# Mutating a minibinder against a mycobacterial porin

The starting design was a 90-residue minibinder that lay against its target, a porin from Mycobacteriaceae, along a strand and a set of helices. All structures were computed, and every verdict on binding was a prediction drawn from a modelled interface rather than a measurement.

Target sequence: MGLPNATHQASATAVKNIGAYISLHTDAGSTQITGSDEAAGITRKQTTWNAGAWNSGLGRFVYTGSEVNIPVAAGTIKGGGIWSAVSSGTFAGSDRFAGGDVIVAGTNGSIDVTPTVMG

Starting design: DLERYRYTMEFDFFGFFLSDDYEEGEEREAFRRYLEAIVEAFSDFLEDRSDENFERVLEALEEFRENVGELEPVFGAFADSMREILEELR

The binder's first strand paired backbone to backbone with target residues S110 to M118, while its fourth helix rested on the target helix spanning A6 to I18. Each candidate was built from the reference, the best design so far, and compared with it.

## E36D/M82D

E36D/M82D was predicted to be a worse binder. E36 had lain against target M1, and M82 against target A10. No reliable pose emerged, so any explanation is tentative, but aspartate's charge would be costly against a nonpolar alanine.

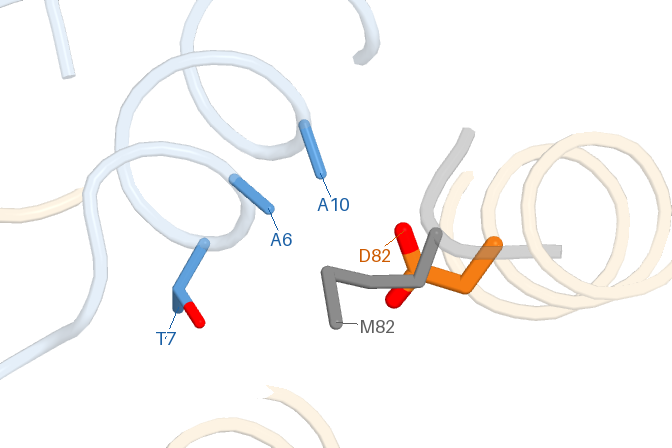
M82D laid onto the earlier pose near target A6, T7 and A10, with the old side chain gray, the new one orange and target residues blue. Throughout, dashed lines are the polar contacts of just the one model drawn; the text counts only contacts that most of the models share.

## E36Q/I85F

The E36Q/I85F candidate was computed to bind neither more strongly nor more weakly, and was set aside. Q36 still met target M1, while F85 kept target A10 and traded A6 for Q9. The larger side chain seemingly just shifted the packing.

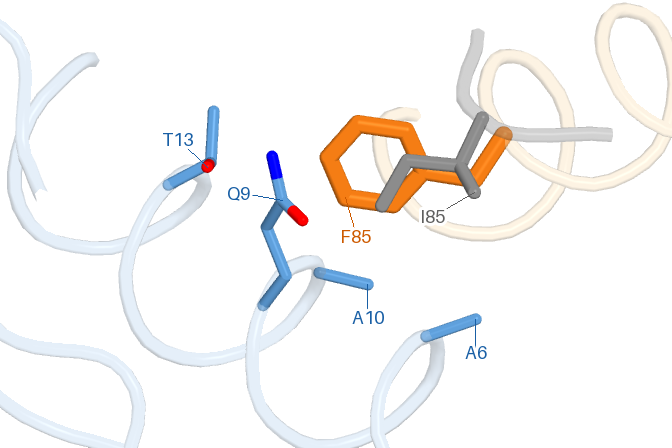
I85F beside target A6, Q9, A10 and T13.

## E3Q/Y7R

Under E3Q/Y7R, the predicted interaction was favoured, and this candidate became the reference. Q3 preserved the backbone bond to target S110. R7 retained tyrosine's packing on target F97, G99 and V102, added I111, and hydrogen-bonded to the backbone of G100 and D101. Arginine plausibly suited this site because its long stem can pack while its tip donates hydrogen bonds. Binder R6 also gained a salt bridge to target D112, and binder T8 a backbone bond to target A98.

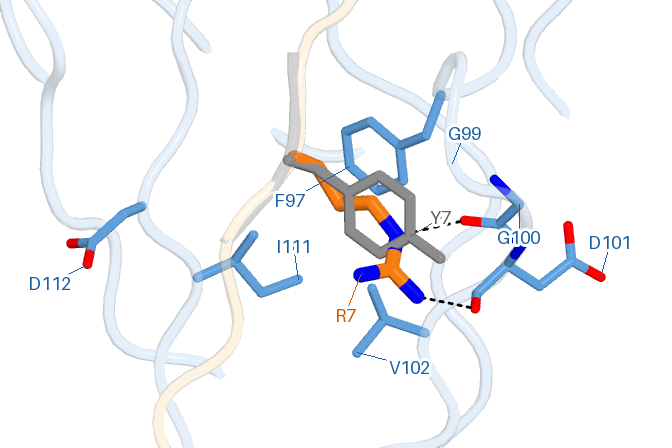
Y7R with target F97, G99, G100, D101, V102 and I111.

## T8D/F13M

For T8D/F13M, the model expected binding to hold, and the reference stood. Both positions kept their backbone bonds, which need no particular side chain. M13 added target S11 to its contact with V15, while binder F14 lost target G119.

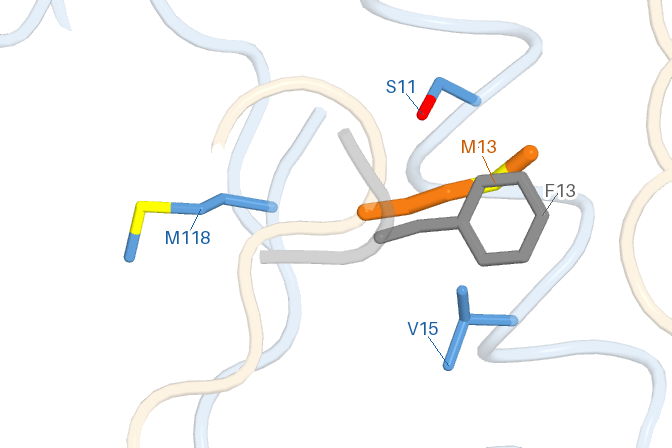
F13M beside target S11, V15 and M118.

## R7Y/D80E

R7Y/D80E gave a worse predicted binder. Tyrosine lost arginine's bonds to target G100, D101 and D112, and packed only against F97. Position 80 made no lasting contact with either side chain, which pointed to arginine's removal as the likelier cause.

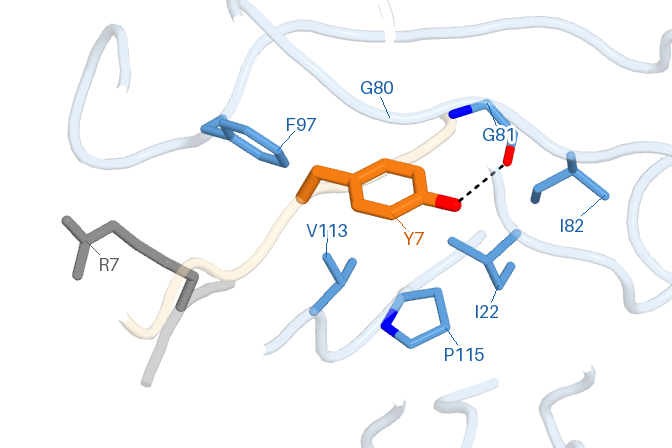
R7Y, with the old binder laid onto the new pose, near target I22, I82, F97, V113 and P115.

## Y5M/R28E

The Y5M/R28E candidate was modelled as the weaker binder. Y5 had covered target V102, V104 and I111 and hydrogen-bonded to the backbone of I103. Methionine, lacking both ring and hydroxyl, kept only V102 and the strand pairing. That probably explained the decline, as position 28 stayed clear of the target.

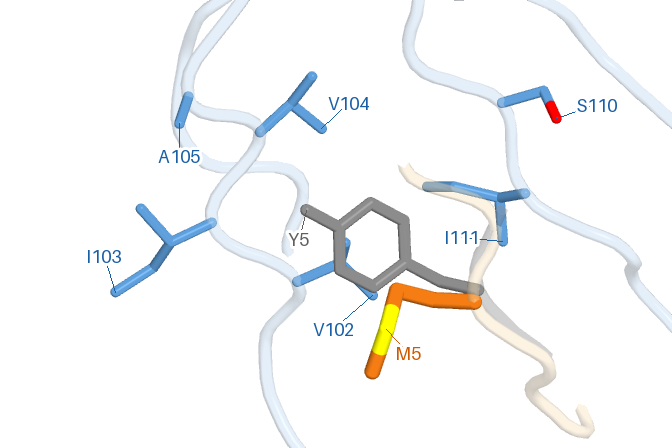
Y5M with target V102, I103, V104 and I111.

## F42M/F78L

Under F42M/F78L, the predicted interaction was strongly disfavoured. F42 had no persistent contact in this reference, and M42 only brushed target T7. F78 had grazed target S11 and A14, whereas L78 settled against A14, V15 and I18. These contacts did not explain the drop, although removing two rings may have disturbed the binder's own packing.

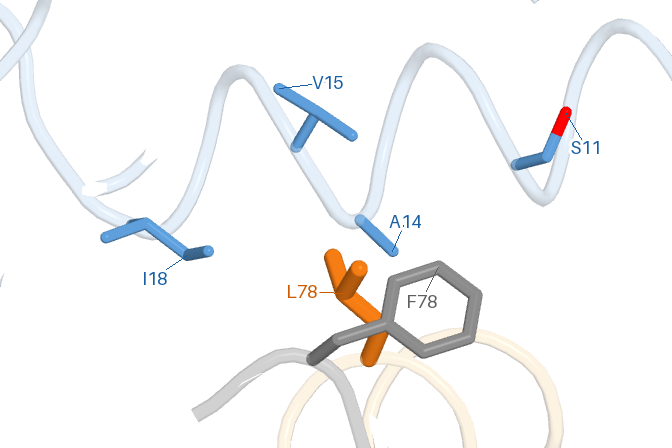
F78L beside target S11, A14, V15 and I18.

## E10M/L18F/R28Q

For E10M/L18F/R28Q, the model expected binding to fall. M10 rested on target A98 and M118, which glutamate had only skimmed, and positions 18 and 28 stayed outside the interface. Binder V74 lost target A92, but the contacts offered no clear cause.

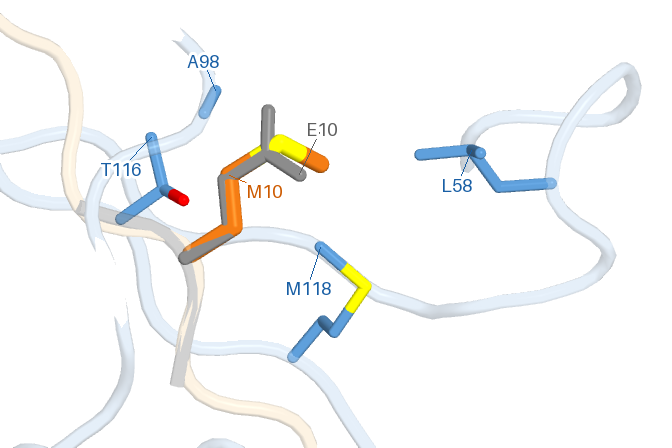
E10M near target A98, T116 and M118.

## Q3L/L46F

Q3L/L46F was predicted to be a worse binder. L3 kept the backbone bond to target S110 and added packing on A105, and F46 reached target A6 and T7, where leucine had no stable contact. Binder F14 lost target H8. The added nonpolar contacts did not account for the result.

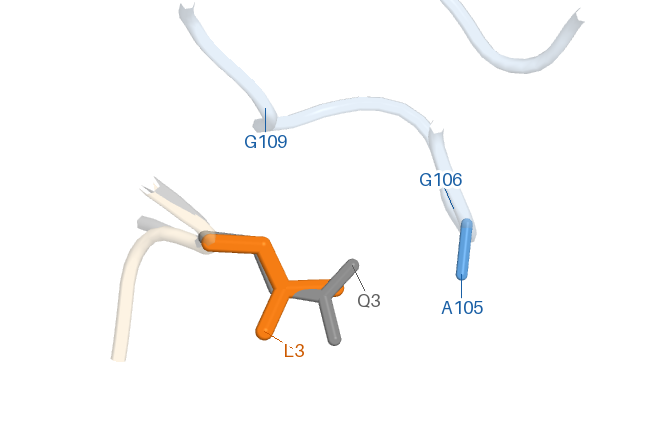
Q3L beside target A105, G106 and G109.

## A77E/S81V

The A77E/S81V candidate was computed to be much the stronger binder and became the reference. Both original side chains had merely grazed the target helix. E77 now lay against target A14 and N17 and hydrogen-bonded to N17, while V81 packed against target A10 and T13. Glutamate's reach and valine's compact nonpolar surface probably fitted the helices together better, though their contributions could not be separated.

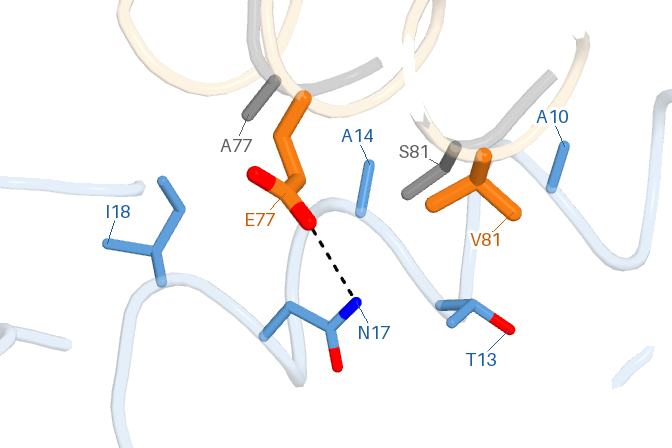
S81V and A77E, with the old binder laid onto the new pose, beside target A10, T13, A14, N17 and I18.

## R7I/P73L

Under R7I/P73L, the predicted interaction was disfavoured. I7 kept arginine's packing partners and added target V113, and L73 added target I18 to proline's contact with T90. Isoleucine could not, however, hydrogen-bond to target G100 and D101, suggesting that packing alone did not replace arginine's polar tip.

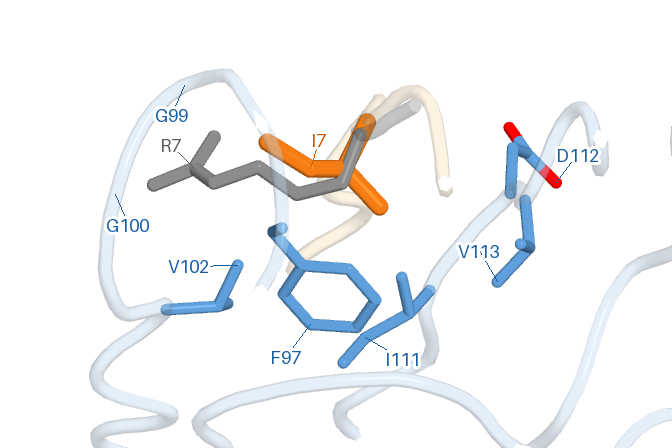
R7I with target F97, G99, G100, V102, I111 and V113.

## Y5E/D12E

For Y5E/D12E, the model expected binding to fall. E12 preserved aspartate's salt bridge to target R60 and its packing on M118. E5, like methionine earlier, lost target V104, I111 and the bond to I103, again implicating the missing tyrosine.

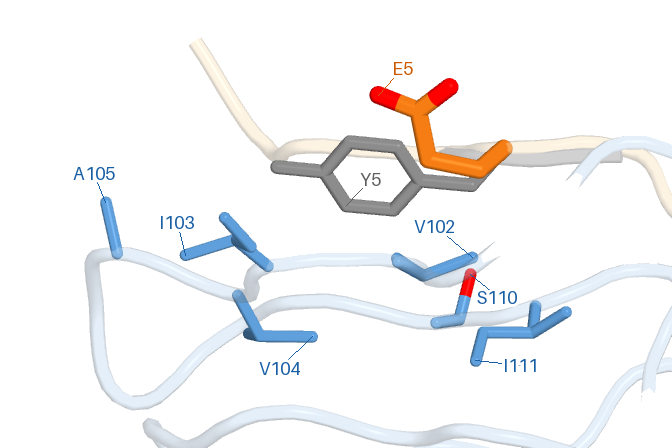
Y5E with target V102, I103, V104 and I111.

## R4K/E77D

R4K/E77D gave a far worse predicted binder. K4 kept the salt bridge to target D112 but lost arginine's packing there. D77 still met target A14 but, one methylene shorter, no longer reached N17. Binder E36 also lost target M1, and binder F42 and L46 lost target P4. Charges were unchanged, so side-chain length and shape were the likelier issue.

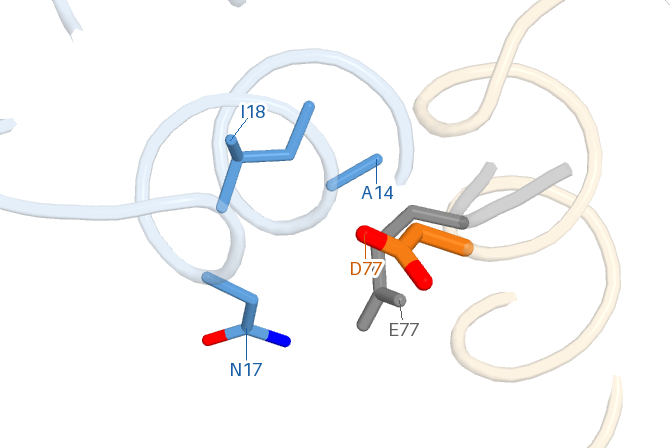
E77D beside target A14, N17 and I18.

## E23D/E77K/F78I

The E23D/E77K/F78I candidate was modelled as a much weaker binder. D23 lost glutamate's contact with target I33, and K77 lost target A14 and N17. F78 had by now been seated on target T7, A10 and S11, whereas I78 only brushed S11, A14 and V15. Any of these losses could have contributed.

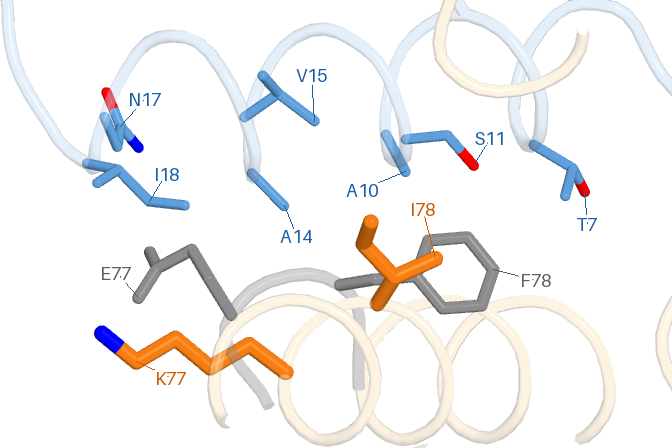
F78I and E77K along target T7, A10, S11, A14, V15 and N17.

## M9F/F42Y/S43N

Under M9F/F42Y/S43N, the predicted interaction was favoured, and the candidate became the reference. F9 kept the strand pairing and methionine's packing on target G80, G81, I82 and P115, and also reached I22, F97 and V113. Y42 still rested on target P4 and A6, and position 43 still only grazed P4. Fuller occupation of a nonpolar pocket by F9 was the likeliest explanation, although that mutation was never tested alone.

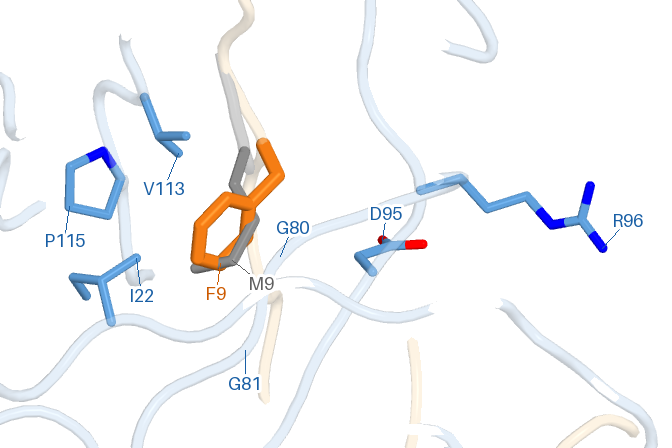
M9F among target I22, G80, G81, V113 and P115.

## R7Y/E36H

For R7Y/E36H, the model expected binding to fall sharply. Tyrosine kept the strand pairing and most of the packing, but lost target I111 and the bonds to G100 and D101. H36 lost glutamate's contact with target M1, and binder R6 lost its salt bridge to target D112. The result again fitted a preference for arginine, though H36 may have shared responsibility.

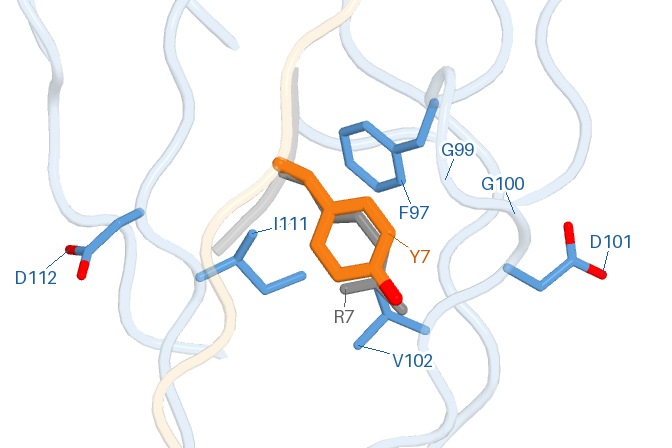
R7Y with target F97, G99, G100, D101, V102 and I111.

## The final design and what the target favoured

The best design carried E3Q/Y7R, A77E/S81V and M9F/F42Y/S43N. It was predicted to bind far better than the start, with a confidently modelled interface.

Final design: DLQRYRRTFEFDFFGFFLSDDYEEGEEREAFRRYLEAIVEAYNDFLEDRSDENFERVLEALEEFRENVGELEPVFGEFADVMREILEELR

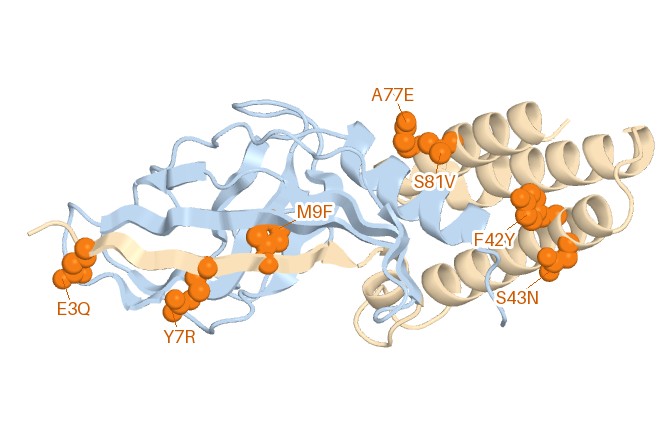
The final complex, with the target pale blue, the binder pale orange and side chains that differ from the start as orange spheres.

Because mutations always came in groups, preferences at single positions remained inferences. The predictions favoured a binder strand paired with target S110 to M118. On it, they favoured tyrosine at 5 to pack and bond to target I103, arginine at 7 to reach the backbone of target G100 and D101, and phenylalanine at 9 to fill the pocket around target I22, I82 and F97. Binder R4, R6 and D12 supplied salt bridges to target D112, E67 and R60.

Against the target helix, the predictions favoured glutamate at 77, long enough to bond to N17, with phenylalanine at 78 and nonpolar side chains at 81 and 82 over A10. They argued against replacing Y5, R7 or F78, shortening or reversing the charge of E77, and placing an acid at 82. Extra nonpolar contact was no guarantee of better predicted binding, particularly where it cost a hydrogen bond.